Mutations in a minibinder against the DevS/DosS GAF domain

The target is the GAF domain of the oxygen sensor histidine kinase DevS/DosS from Mycobacterium tuberculosis.

Target sequence: DLEATLRAIVHSATSLVDARYGAMEVHDRQHRVLHFVYEGIDEETVRRIGHLPKGLGVIGLLIEDPKPLRLDDVSAHPASIGFPPYHPPMRTFLGVPVRVRDESFGTLYLTDKTNGQPFSDDDEVLVQALAAAAGIAV

Starting binder: PSRVERLFSEIFAEASRTFEENGISERKRRRFRSAFSHIFDALAGPNLSAAEKAALLEALLEELRR

The predicted pose of the binder on its target:
């Protein structure tokens, strides 16, 4: 079950680096999102937002140029378009591409490290390793 | 140990080489092993044969060695 596997990946990454929120999207070669899974935002809040929380402009950068991205404040990044109404505030960000044979098919990203600190180089290395495992699932 | 167990150990050893090069602590490496095991269990599910599980682990090992 692909969605169960994707949720396991998001949960494992979120727990591994102690992030409050996690998400993963899988896209096709035309960059159309085929799957989106998330953790940390409850169903009531998602319902209030009115759509799935698919990221805020910054994810588009990872799809277009798939390389790791760490931000101390995602809302301050020039590509950020802000948060939709009712979306929880998020600040620290770590996003990595999900690759198979050097081709990106998705993005795994985490926000708000629970201790308030930025995501570290260690977090990036660890999450990239998990993303490699995610690649065989796609 | 079974073929699946050997391949799992090879994968963790390969990943640990990268982790040691980056100074990742042993505690964080153990947490990674647990996280990876959870993902693999979800991916493999209860219905895959040992041969099918080994094939998935071989594919992942090939990717890690790139």
């Amino acid at each position: 079950d692909l969605e169960a596997t994707l949720r396991a990946i998001v949960h494992s990454a979120t727990s591994l680096v102690d992030a409050r929120y996690g998400a993963m999207e899988v896209h096709d070669r035309q960059h159309r999102v085929l799957h989106f899974v998330y953790e940390g935002i409850d169903e009531e809040t998602v319902r209030r937002i009115g759509h799935l929380p698919k990221g805020l402009g910054v994810i588009g950068l990872l799809i277009e140029d798939p390389k790791p991205l760490r931000l101390d404040d995602v809302s301050a990044h020039p590509a950020s378009i802000g948060f939709p109404p009712y979306h929880p505030p998020m600040r620290t960000f770590l996003g990595v591409p999900v690759r198979v044979r050097d081709e990106s098919f998705g993005t795994l990203y985490l926000t708000d490290k629970t201790n308030g600190q930025p995501f570290s180089d260690d977090d990036e290395v660890l999450v990239q390793a998990l993303a490699a495992a995610a690649g065989i699932a796609v | 140990p079974s073929r699946v167990e050997r391949l799992f150990s090879e994968i963790f050893a390969e990943a640990s080489r990268t982790f040691e090069e980056n100074g990742i602590s042993e505690r964080k490496r153990r947490r990674f092993r647990s996280a990876f095991s959870h993902i693999f269990d979800a991916l493999a599910g209860p219905n895959l044969s040992a041969a099918e599980k080994a094939a998935l682990l071989e594919a992942l090992l090939e990717e890690l060695r790139r």

All structures and binding effects described here come from computation, not experiment.

1. With L43A/A51E installed, the binder is predicted to be slightly superior to the starting design. At position 43, in the binder's second helix, alanine reaches the same target residues as leucine, T5 and A137, which suggests that the extra bulk is unnecessary. Position 51, in the third helix, has no lasting contact with the target before or after. Elsewhere, binder I24 picks up target L126, and binder A35 picks up target S12. Neither mutation can be credited alone, and the double mutant becomes the incumbent.

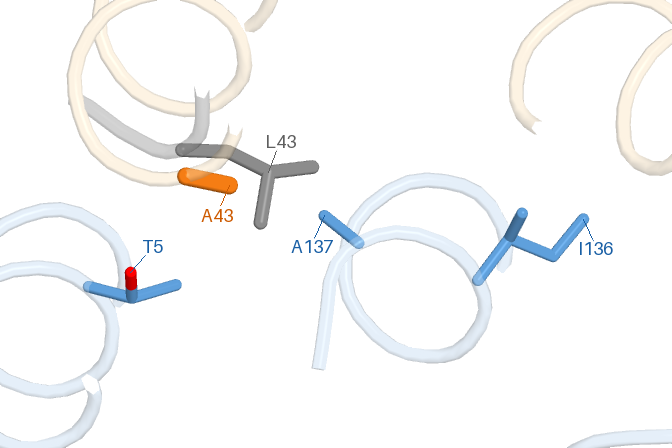
L43A beside target T5, I136 and A137, with the old side chain in gray, the new one in orange and target residues in blue. These views use one predicted model apiece and draw its polar contacts as dashes; a bond that most other predictions lack is treated as absent in the text.

2. With R6E/L60A, the binder's modelled hold on the target tightens. Position 6, in the first helix, makes no persistent target contact as either residue. In the third helix, A60 lies against target A133 and I136 as leucine did, while binder E63 and L64 now reach target V100 and A129, respectively. A smaller side chain may let this helix settle closer, although the charge reversal at position 6 could also contribute. Both mutations are carried forward.

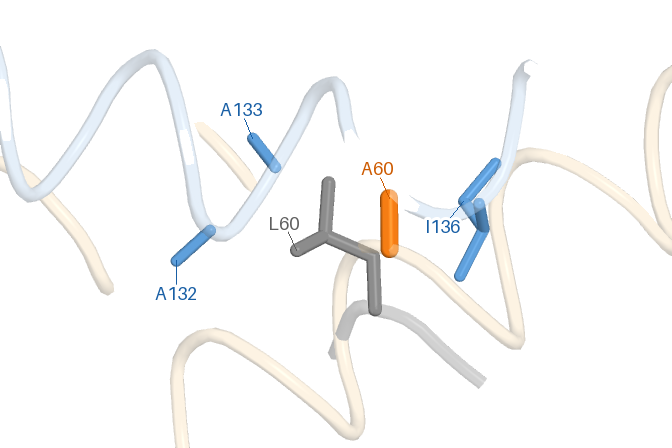
L60A with target A132, A133 and I136.

3. The I24D/A42F mutant is predicted to lose a great deal of affinity. In the incumbent, loop residue I24 rests on target D122, V125 and L126, while A42 in the second helix only grazes target A4, T5 and A8. The mutant cannot be placed reliably on the target, so its contacts are unknown. Aspartate plausibly suffers beside hydrophobic residues and the acidic target D122, and phenylalanine may crowd the target helix opposite. The incumbent stands.

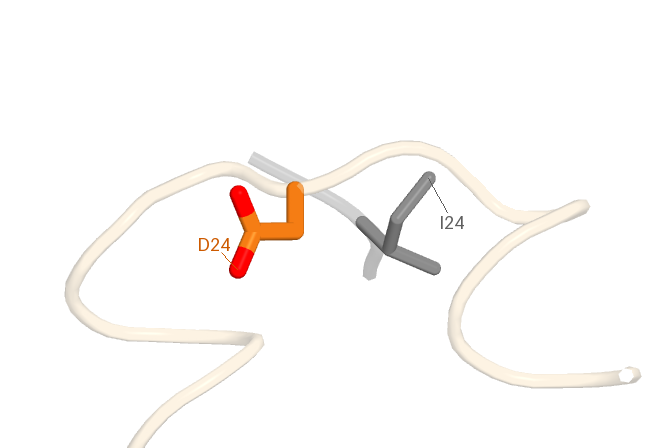
I24D, with the old binder laid onto the new pose and no target residue near enough to draw.

4. Predicted affinity for the N22Y mutant stays about the same. Tyrosine, like asparagine, leans from the first helix onto target V125. Binder F32 regains target L126, but binder I24 loses target V125 and binder A43 loses target A137. The larger ring appears to be accommodated without net benefit, and it is not kept.

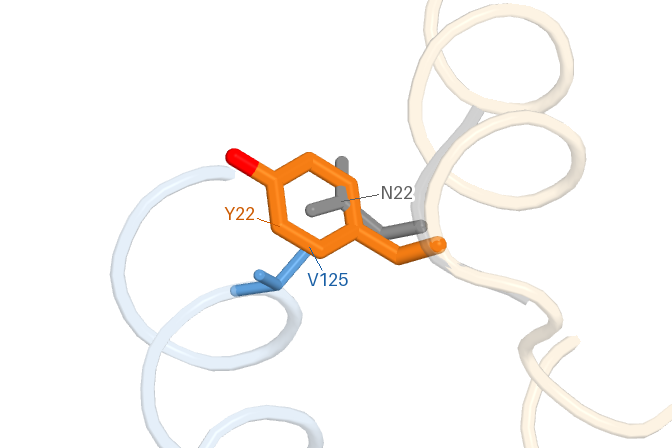
N22Y with target V125.

5. With I24M in place, computed binding falls sharply. Isoleucine sits against target D122, V125 and L126, whereas the methionine mutant has no dependable bound arrangement. Because this mutation comes alone and remains nonpolar, hydrophobicity seems insufficient here. The loop may need the compact, branched shape of isoleucine, which the incumbent retains.

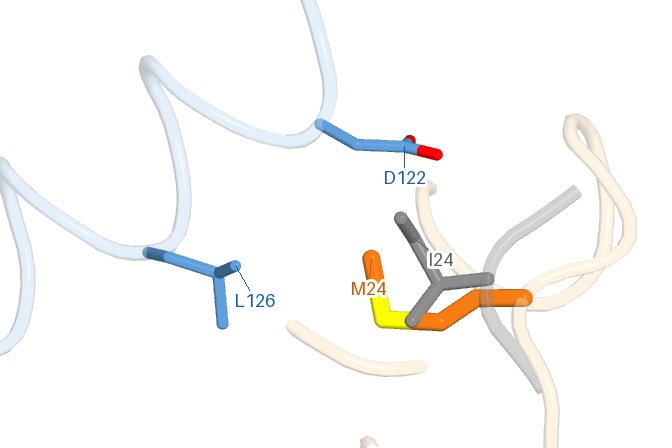
I24M near target D122 and L126, with the old binder laid onto the new pose.

6. Adding L56M to the binder should make binding tighter. This third-helix residue trades leucine's contact with target I136 for one with target A137. The unbranched, flexible methionine may fit more easily against the shallow surface that an alanine presents. No other contact changes, which points to a local effect, and the mutant becomes the incumbent.

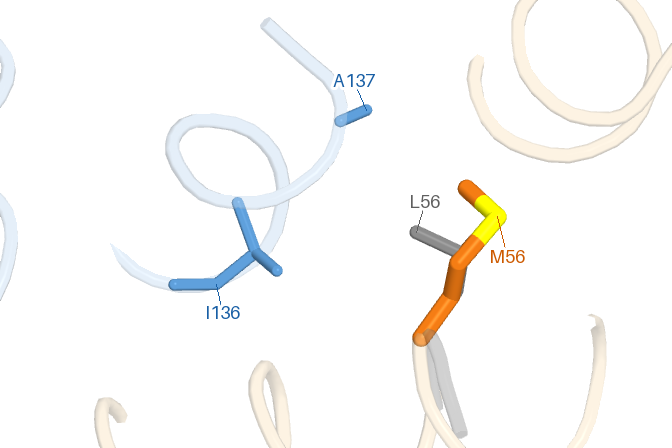
L56M with target I136 and A137.

7. With K28H/A60T installed, the binder is expected to prove inferior. In the second helix, H28 still touches target L126 but lacks lysine's salt bridge to target D122, as might be expected of a shorter, mostly neutral side chain. T60 stays against target A133. Binder I24 also loses target V125, and binder A35 loses both target L130 and its backbone hydrogen bond to target S12. The missing salt bridge, the added bulk at position 60 or both could be responsible. Neither mutation is kept.

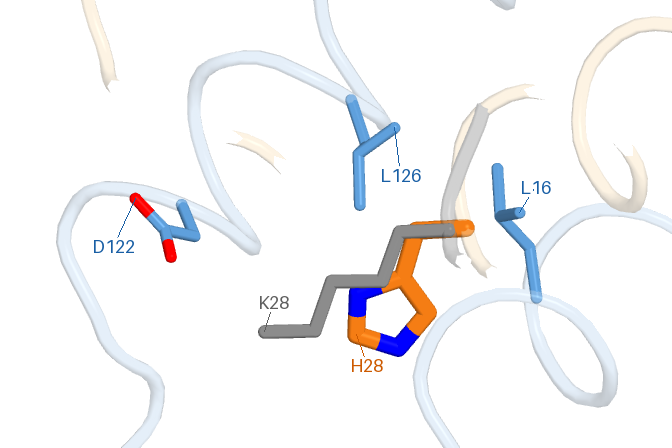
K28H with target L16, D122 and L126.

8. With A43H, the predicted hold on the target loosens. Histidine preserves alanine's contacts with target T5 and A137, and adds hydrogen bonds to T5 and to the backbone of A137. Binder E62 gains a salt bridge to target R101, but binder R66 comes close to that same positive charge, and binder M56 shifts from target A137 to I136. The new bonds may not repay the cost of fitting a bulky polar ring here. The incumbent keeps A43.

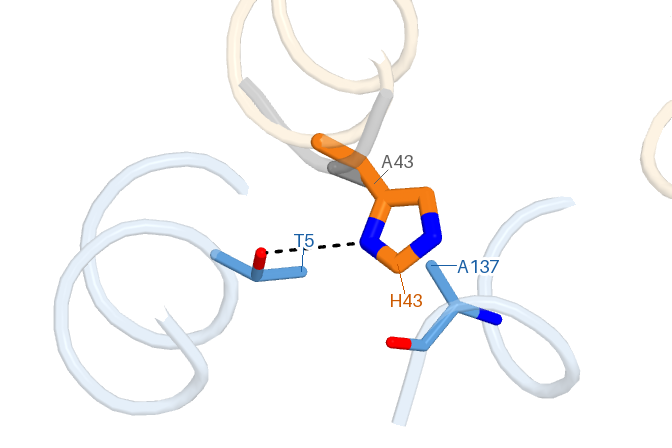
A43H with target T5 and A137.

9. The H38N mutant roughly keeps its predicted affinity. Histidine in the second helix lies against target A8, while asparagine only brushes target A8 and S12. Binder M56 adds a contact with target I136, and binder R66 settles against target D102. The histidine ring seems to contribute little that cannot be made up elsewhere, and the incumbent is unchanged.

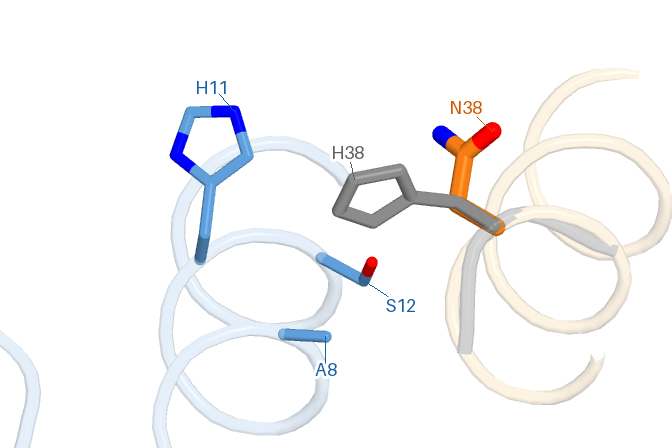
H38N with target A8, H11 and S12.

10. Predicted affinity for the A43V mutant is essentially level with the incumbent's. Valine meets target T5 and A137 just as alanine does. Binder F32 gains target L126, binder E62 pairs with target R101, and binder M56 moves from target A137 to I136. Taken with the leucine and histidine results, this suggests room for a small nonpolar group but no reward for enlarging it. Alanine stays.

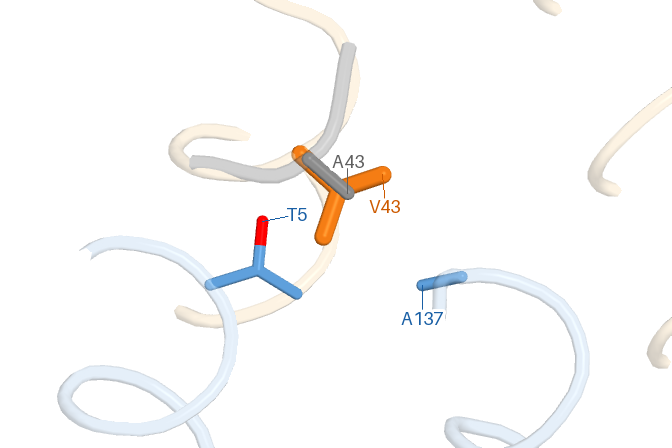
A43V with target T5 and A137.

11. With A35Q/I39L in place, modelled binding falls steeply. Both positions lie on the binding face of the second helix. A35 sits against target S12 and L130, with a backbone hydrogen bond to S12, and I39 nestles among target A8, I9, S12, L130 and A134. No trustworthy complex emerges for the mutant. Glutamine may be too large for so close an approach, or leucine's different branching may fit poorly between the target helices. Both are discarded.

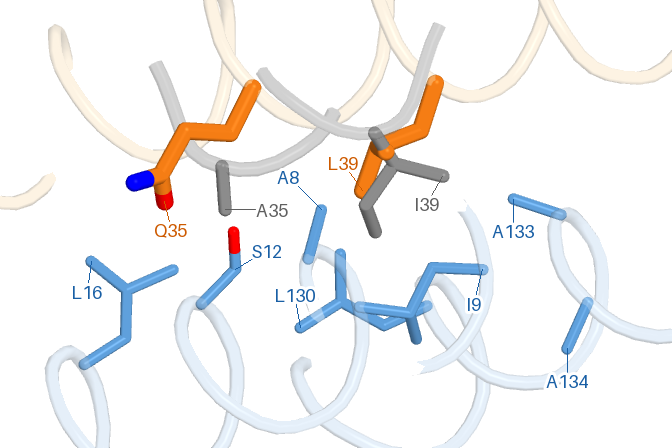
I39L and A35Q with target A8, I9, S12, L16, L130, A133 and A134.

12. Adding R31M/R66K should make binding much weaker. In the incumbent, second-helix R31 forms a salt bridge with target D18, hydrogen-bonds to the backbone of target S15 and lies along target L16. The terminal R66 pairs with target D102. The mutant's placement is too uncertain to read. Lysine conserves the charge at 66, whereas methionine cannot reproduce arginine's polar interactions, so R31M is the likelier cause, though it is not tested alone. The incumbent keeps both arginines.

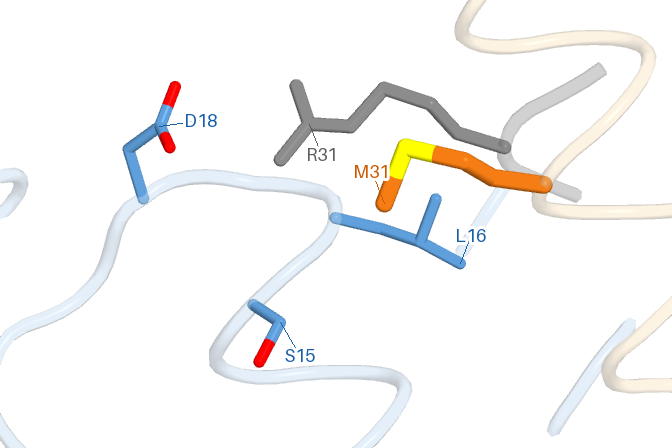
R31M with target S15, L16 and D18.

13. With H38E/A60F installed, the binder is predicted to be far inferior. E38 exchanges histidine's contact with target A8 for a hydrogen bond to target S12, and F60 spreads beyond target A133 onto A132 and I136. Despite some gains elsewhere, binder A35 loses its hydrogen bond to target S12, binder I39 loses target L130 and A134, and binder R66 approaches the like-charged target R101. Phenylalanine may wedge the surfaces apart, though glutamate could share the blame. Neither is carried forward.

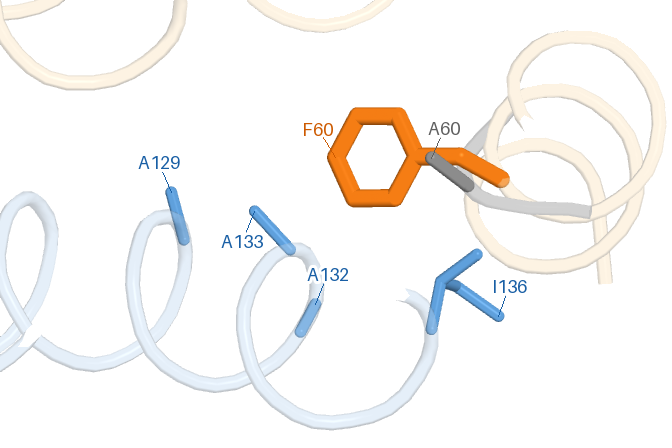
A60F with target A129, A132, A133 and I136.

14. With N22H, the computed hold on the target tightens. Histidine touches target V125, as asparagine and tyrosine do, and a salt bridge appears elsewhere between binder E63 and target R99. The local contacts do not explain why histidine helps when tyrosine does not. The mutation is kept.

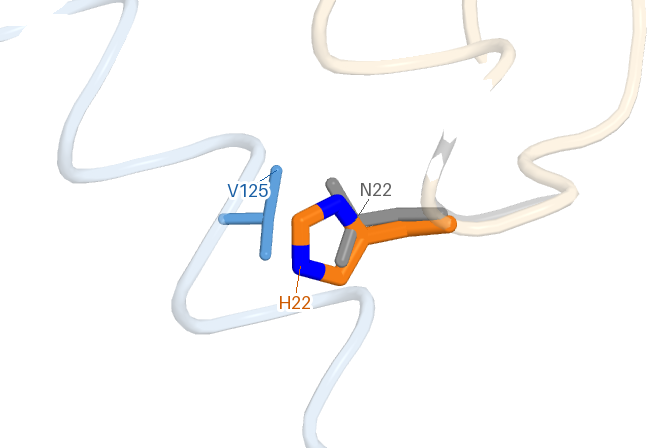
N22H with target V125.

The best design overall carries R6E/N22H/L43A/A51E/L56M/A60 in place of the starting residues at those positions, the last through L60A, and is predicted to bind far better than the starting binder, with a confidently modelled interface.

Final binder: PSRVEELFSEIFAEASRTFEEHGISERKRRRFRSAFSHIFDAAAGPNLSAEEKAAMLEAALEELRR

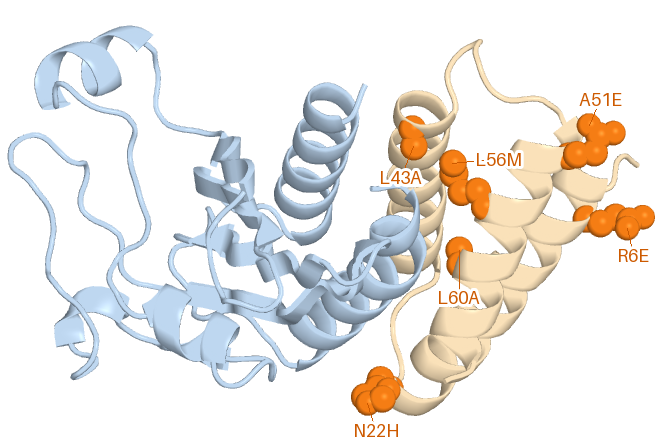
The whole final complex, with the target in pale blue, the binder in pale orange and the side chains that differ from the start as orange spheres.

The predictions favor a close nonpolar fit to the target's alanine-rich helices, with complementary charges at the edges. Binder F19, F32, F36, I39 and L64 supply the hydrophobic center, covering target residues that include L16, L126, A129, L130 and A133. Isoleucine is favored at binder position 24, histidine at 22 and methionine at 56, each supported by a single-mutation comparison. Around this center, binder K28, R31 and E63 pair with target D122, D18 and R99, respectively.

Small side chains appear to suit the closest approaches: alanine or valine at binder position 43, and alanine at 35 and 60. Position 38 tolerates asparagine. The predictions disfavor methionine at 24 and histidine at 43, despite the latter's added hydrogen bonds. On the less certain evidence of paired mutations, they also argue against a negative charge at 24, bulk at 35, 42 or 60, reshaping I39, and removing the positive charge at 28 or 31.